Nanobody design against a bacterial thioredoxin-like protein

The target was a bacterial protein with a thioredoxin-like fold, possibly one domain of a longer chain.

Target sequence: MLIFFLIAQKGDINNILSKIIENKKPILGTDKAELKIVIFDDPDCPFCRRSLPLVKQLYENNKDKVAVYIRWFPLDIHPDARRKAKILACSSDYFKTKEELIKGNDVKPDIPNCDGEKIVQEDLDYGYKIGVSGTPTFVIFTKSDTALITGAPPDYEVLKNVLLKRFKIDLK

Starting binder, a nanobody of 114 residues: QVQLVESGGGLVQAGGSLRLSCAASGSSDDVGKMGWYRQAPGKQRELVAAITLLLITKYADSVKGRFTLSRDNAKNTVYLQMNSLKPEDTAVYYCNVKESKDYWGQGTQVTVSS

Computed backbone of the complex, before any changes:
């Protein structure tokens, strides 16, 4: 289910939007992309799992326009989610690592000197500060507009058309 | 270690208005979700309104259209404009900051006379 929010007040959120991707490497695209999508992700959330292929399809169809970032938000109701999030936070290949963890395979983090516990805790704290209460939560923004969306889109066309209409970007 | 300073309560006739404010201070510039709860005598504390760092608001059904919550992120301050007040709005109003745990103000009394 998709829930739409309009961010009504100007100016006060610019620093917050810069902080949401600060020191984050996108899992898809580059920080030059016009449309930035930040996903608050729980590795054991079925809705997050369903959303990921759709977001990847959006990126693949619009490579120079879209960047995708992950912030970890393991929910307490998923007992193993925090462990998986720590591994993913310190893994160079998000998609491959997530697929292996979903299969139940043991995967070791491959980024040296990476403190996965610190990353996951900082992402959780930040999510709470901006009002994330469930997963997936999407914070989606351009230079001029921002939306917060919760829940999984039912299909690619819904995801694409919602973003196209909201942000006025020619998305394929 | 979030400290909350509330002001603006008082006595007002039904149909009148009050404006509450709450300033938060602590070790961080970015304070999380802020809001107001109220507690009438013999009742449980209930949410009135809350606002996130991204300025997304939520209101109790009983106050929608009458109360407006706004936030100045630079000052970590929230303002609750309460219009068309009713005697049933009489309560102690508590400022709240919700991060990993809840922080509460001391409360300010709002009394609406008929």

The target site was mostly helical. It covered Asp12, Ile13, Ile16 and Leu17, Arg82, and Gln121, Leu124, Asp125, Tyr128, Lys129 and Ile130, along with Gln9 and Gly131 in loops and Leu148 on a strand. Every structure and outcome here was predicted, and none was measured.

Numbering ran sequentially along each chain, without an antibody scheme. All replacements were in the binder, and each variant was compared with the parent sequence, meaning the best design up to that point.

1. p.Asp30Gly+p.Leu54Phe changed CDR1 and CDR2 of the starting binder, which had no reliably modelled position on the target and thus no assignable contacts. On a quick assessment, the pair seemed neutral for predicted binding, and it was not kept. Phe54 lay against target Leu17, Ile130, Val139, Thr146, Ala147 and Leu148, while Gly30 grazed target Ile16 and Lys129. The ring had found a largely hydrophobic surface, but the contacts did not explain why no gain followed.

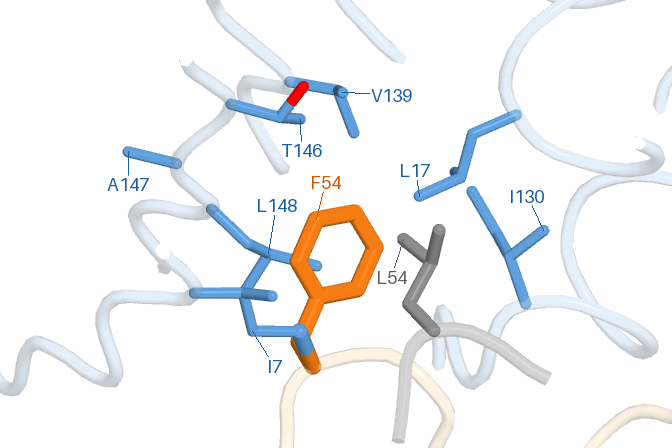
Close-up of p.Leu54Phe near target Leu17, Ile130, Val139 and Leu148, with the old side chain gray, the new one orange and target residues blue. The close-ups each come from a single predicted structure, whose polar contacts are dashed; the text follows the consensus of the predictions, so the two can differ.

2. p.Lys98Arg+p.Ser100Tyr+p.Asp102Gln changed three CDR3 residues of the starting binder, again with no established contacts. The comparison predicted better binding, and this variant became the parent sequence. Tyr100 rested against target Tyr128, Arg98 only brushed that residue, and Gln102 had no lasting partner. Contact between the two aromatic rings plausibly helped, although the replacements were not tested separately.

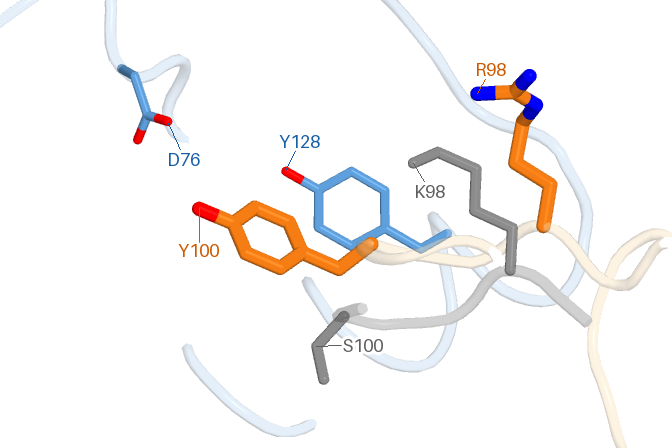
Close-up of p.Ser100Tyr and p.Lys98Arg with target Asp76 and Tyr128.

3. p.Leu55Thr replaced a CDR2 leucine that lay against target Gln9, Gly11 and Ile13 and shared a backbone-to-backbone hydrogen bond with Gln9. The predicted consequence for complex formation was a large loss, so leucine stayed. The variant could not be placed reliably on the target. Threonine is short and branches next to the backbone, so it may have lacked the reach to cover this surface.

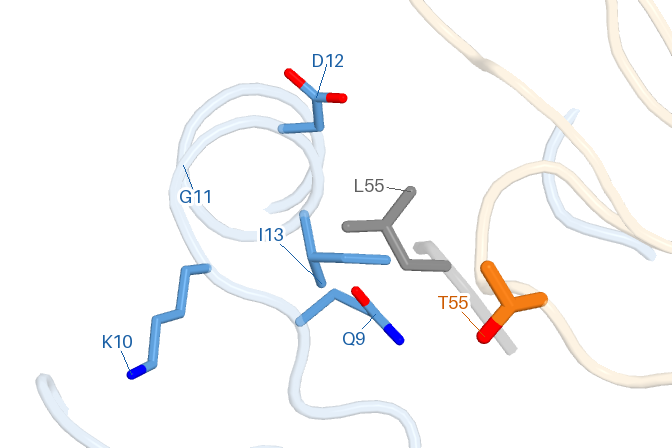
Close-up of p.Leu55Thr with target residues Gln9 through Ile13.

4. p.Thr52Tyr+p.Ile56Trp altered two CDR2 residues: Thr52 touched target Ile130, and Ile56 touched target Leu6, Ala8 and Leu148. In terms of binding, the variant was expected to be far inferior to the parent sequence, and it was dropped. No dependable binding geometry emerged. Two large rings may have crowded places that suited compact side chains, though either could have been responsible.

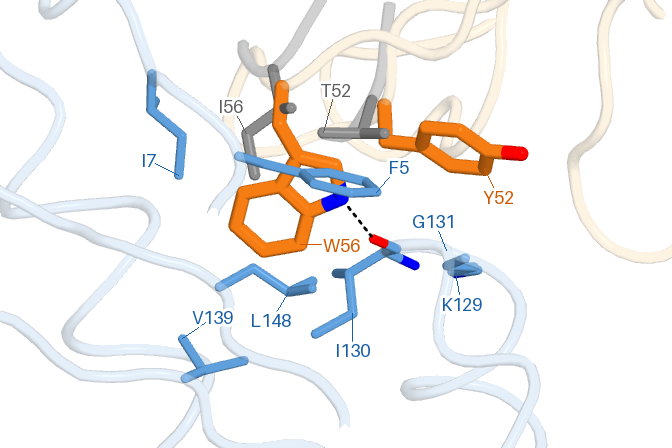
Close-up of p.Ile56Trp and p.Thr52Tyr near target Ile7, Ile130, Val139 and Leu148.

5. p.Lys33Arg+p.Leu55Arg changed CDR1 Lys33, which grazed target Lys129, and Leu55, still in contact with target Gln9, Gly11 and Ile13. A first look suggested that the pair helped predicted binding, and both were carried forward. Arg55 formed a salt bridge with target Asp12, while Arg33 skimmed target Tyr128 and Lys129. Binder Leu54 gained target Leu17 but lost Val139, and binder Leu53 and Glu99 lost close contact with target Ile130 and Lys129, respectively. The new charge pair was a plausible benefit, but neither replacement was isolated.

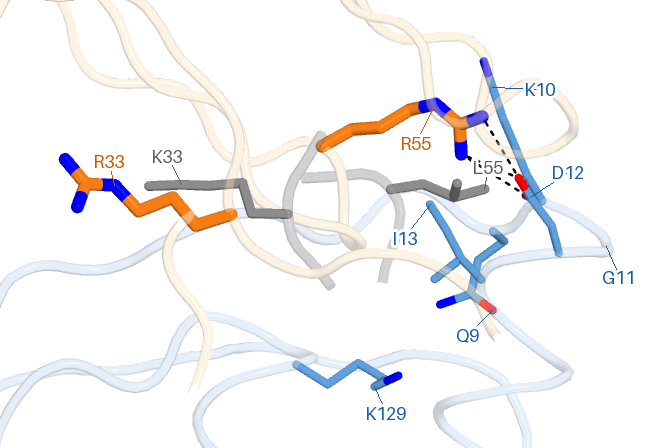
Close-up of p.Leu55Arg and p.Lys33Arg near target Gln9, Asp12, Ile13 and Lys129.

6. p.Arg33His replaced an arginine that had only marginal contact with target Tyr128 and Lys129. Against the parent sequence, computed binding was far worse, and arginine was retained. The binder's position became uncertain. Such light contacts did not account for the size of the loss; the length or positive charge shared by lysine and arginine may have supported the binder's loops.

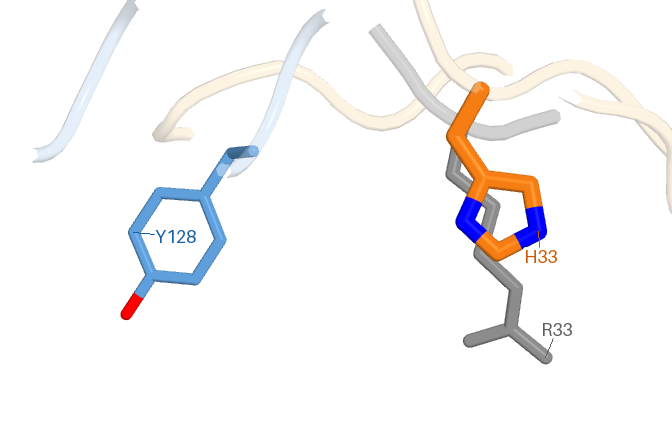
Close-up of p.Arg33His with target Tyr128.

7. p.Glu99Met exchanged a CDR3 glutamate that only just reached target Tyr128 and Lys129. For complex formation, the prediction was a large loss, and the variant was discarded. It had no well-defined placement on the target. Methionine is similar in length but uncharged, suggesting that a negative charge near target Lys129 mattered even without close contact.

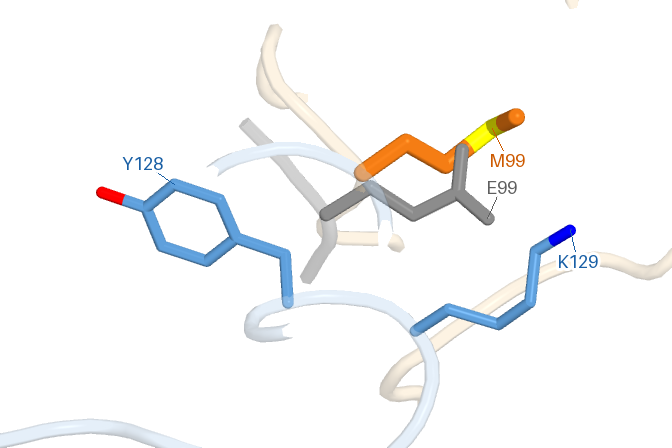
Close-up of p.Glu99Met with target Tyr128 and Lys129.

8. p.Gly32Ala+p.Leu54His+p.Glu99Arg changed all three CDRs. Gly32 had grazed target Lys129, Leu54 had nestled against target Leu17 and Ile130, and Glu99 had brushed target Tyr128 and Lys129. As a binder, the variant was predicted to be far inferior to the parent sequence, and nothing was kept. The model gave no trustworthy complex. A polar histidine on a hydrophobic patch and a positive arginine near target Lys129 were both plausible liabilities, but their effects could not be separated from each other or from the alanine's.

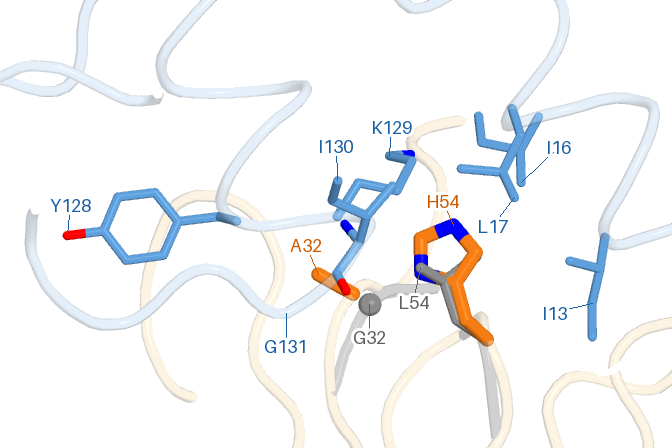
Close-up of p.Leu54His and p.Gly32Ala, laid onto the earlier design's pose, near target Ile13, Leu17, Lys129 and Ile130.

9. p.Asp30Arg reversed the charge of a CDR1 residue whose backbone formed a hydrogen bond with target Lys129. On inspection, it appeared to help predicted binding, and it entered the parent sequence. Arg30 kept that bond, and binder Tyr100 gained contact with target Gln121. The arginine side chain had no clear partner, so the benefit may have come indirectly, through altered charge or a small shift in the binder's seating.

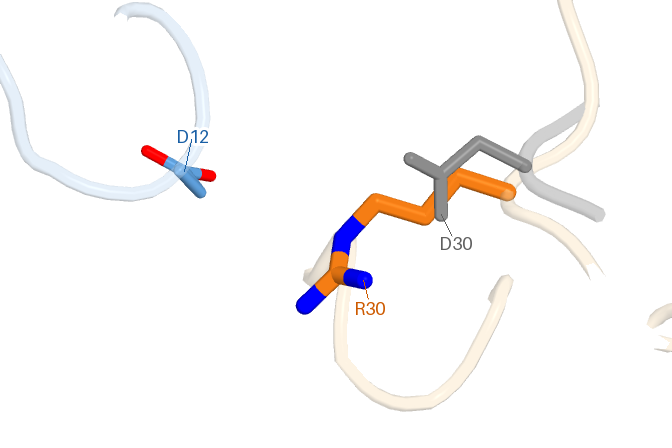
Close-up of p.Asp30Arg with target Asp12.

10. p.Leu54Val shortened a side chain that sat against target Ile7, Leu17 and Ile130. Predicted binding came out worse than for the parent sequence, so leucine remained. Val54 touched target Ile7, Ile13 and Leu17 but no longer Ile130. Being one carbon smaller, valine probably spanned the hydrophobic patch less well.

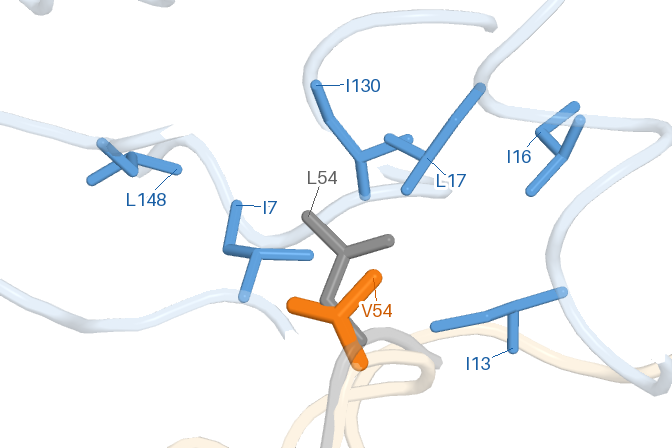
Close-up of p.Leu54Val near target Ile7, Ile13, Leu17 and Ile130.

11. p.Arg55Tyr replaced an arginine that by then lacked its salt bridge and merely grazed target Lys10. The computed effect on complex formation was a gain, and the tyrosine was carried forward. Tyr55 lay against target Ile13. Binder Ile56 gained contact with target Leu148, while Leu54 lost target Ile7. A broad ring on an isoleucine likely offered more than an unpaired positive charge beside a lysine.

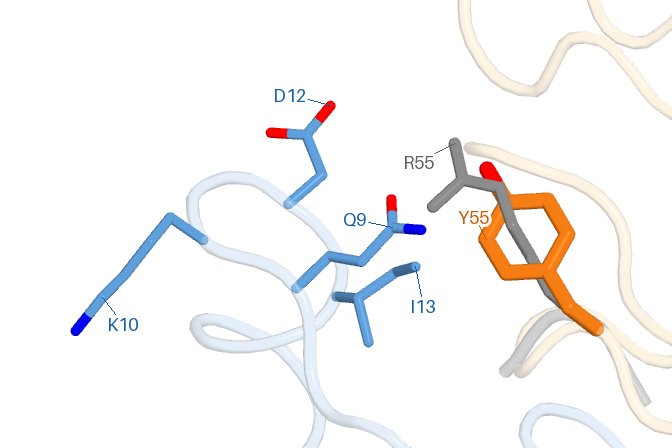
Close-up of p.Arg55Tyr with target Gln9, Lys10, Asp12 and Ile13.

12. p.Tyr100Arg removed a tyrosine that hydrogen-bonded to target Arg82 and rested on target Gln121, Leu124 and Tyr128. In binding the target, the variant was expected to fall far below the parent sequence, and it was set aside. Arg100 still touched Tyr128 and hydrogen-bonded to Gln121, and binder Arg30 gained target Ile16. However, the Leu124 contact was gone and a positive charge now sat close to Arg82. Repulsion and the missing ring probably outweighed the new contacts.

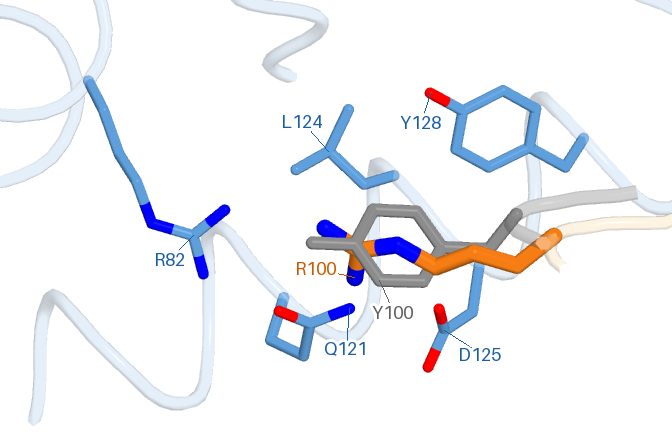
Close-up of p.Tyr100Arg near target Arg82, Gln121, Leu124 and Tyr128.

13. p.Arg30Phe+p.Arg98Lys changed Arg30, with its backbone hydrogen bond to target Lys129, and Arg98, which brushed target Tyr128. In brief, the pair seemed to hurt predicted binding, and both arginines stayed. Phe30 kept the bond and added contact with target Ile16, while Lys98 still skimmed Tyr128. Binder Asp29 gained a salt bridge with target Lys129, and Tyr55 reached target Lys10. These added contacts left the decline unexplained.

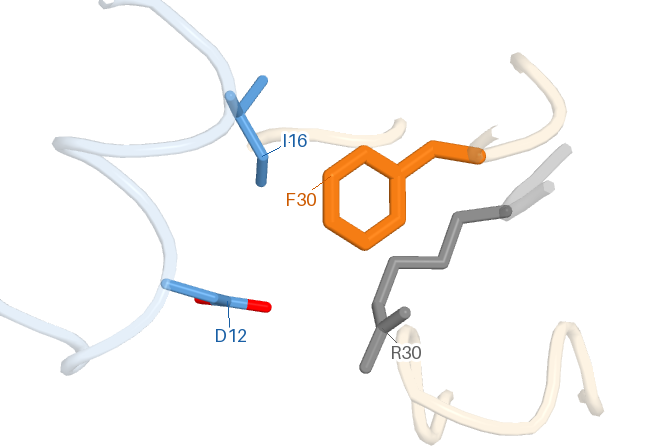
Close-up of p.Arg30Phe with target Asp12 and Ile16.

14. p.Val31Thr+p.Glu99Asn+p.Tyr100Ser altered CDR1 and CDR3. Val31 had grazed target Lys129, Glu99 had by then formed a salt bridge with it, and Tyr100 had engaged target Arg82, Gln121, Leu124 and Tyr128. Compared with the parent sequence, modelled binding was far worse, and the variant was dropped. Thr31 had no stable partner, Asn99 only brushed target Tyr128 and Lys129, and Ser100 hydrogen-bonded to target Asp125. Binder Asn73 gained target Asp12, but Arg30 lost its backbone bond. Giving up both the salt bridge and the ring was the likely cost, consistent with the single replacements at 99 and 100.

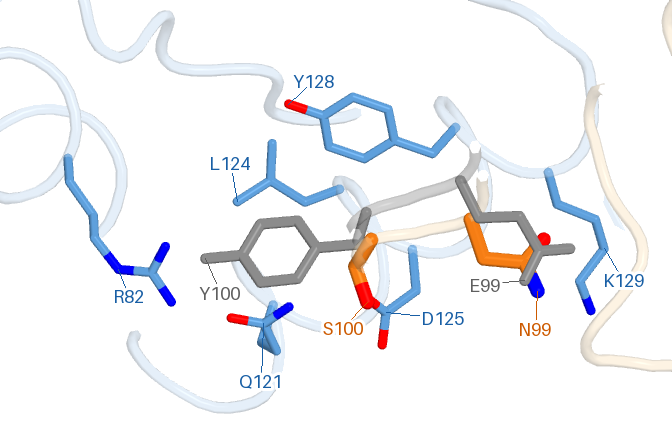
Close-up of p.Tyr100Ser and p.Glu99Asn near target Arg82, Asp125, Tyr128 and Lys129.

15. p.Leu54Ile+p.Arg98Glu changed Leu54, which lay against target Ile13, Leu17 and Ile130, and Arg98, at the edge of target Tyr128. The predicted result for complex formation was a large loss, and the parent sequence stood. Both new residues kept the same partners. Binder Tyr55 gained target Lys10, while Tyr100 lost target Gln121. The contacts explained little; the altered branching at 54, the charge reversal at 98, or both may have unsettled the fit.

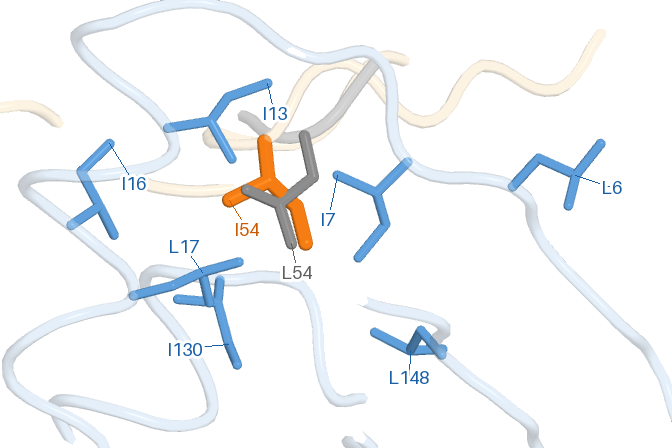
Close-up of p.Leu54Ile near target Ile13, Ile16, Leu17 and Ile130.

The best design overall was variant 11, carrying p.Asp30Arg+p.Lys33Arg+p.Leu55Tyr+p.Lys98Arg+p.Ser100Tyr+p.Asp102Gln. It was predicted to bind far better than the starting binder, with a confidently modelled interface.

Final sequence: QVQLVESGGGLVQAGGSLRLSCAASGSSDRVGRMGWYRQAPGKQRELVAAITLLYITKYADSVKGRFTLSRDNAKNTVYLQMNSLKPEDTAVYYCNVREYKQYWGQGTQVTVSS

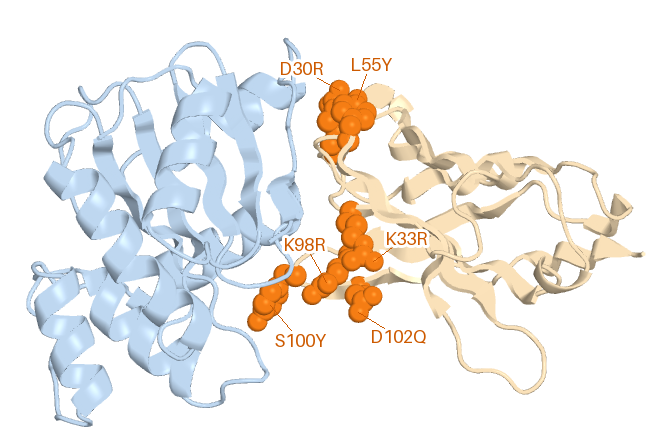
The whole final complex, with the target pale blue, the binder pale orange and side chains that differ from the start as orange spheres.

The predictions favored a largely hydrophobic CDR2. Binder Leu53 met target Ile16 and Lys129, Leu54 covered Ile13, Leu17 and Ile130, and the ring of Tyr55 lay on Ile13. Compact Thr52 and Ile56 flanked them, against target Gly131 and Leu148.

In CDR3, they favored an acidic residue at 99 to pair with target Lys129, and tyrosine at 100, with its ring on target Gln121, Leu124 and Tyr128 and a hydrogen bond to Arg82. Binder position 30 held target Lys129 through its backbone and did best as arginine. Arginines at 33 and 98 were also worth keeping despite their light contacts.

The predictions argued against histidine at 33, valine at 54, threonine at 55, removing the charge at 99, and placing a positive charge at 100 beside target Arg82. Large rings at 52 and 56, and isoleucine at 54 with glutamate at 98, were disfavored as pairs. Extra contacts alone did not ensure better predicted binding.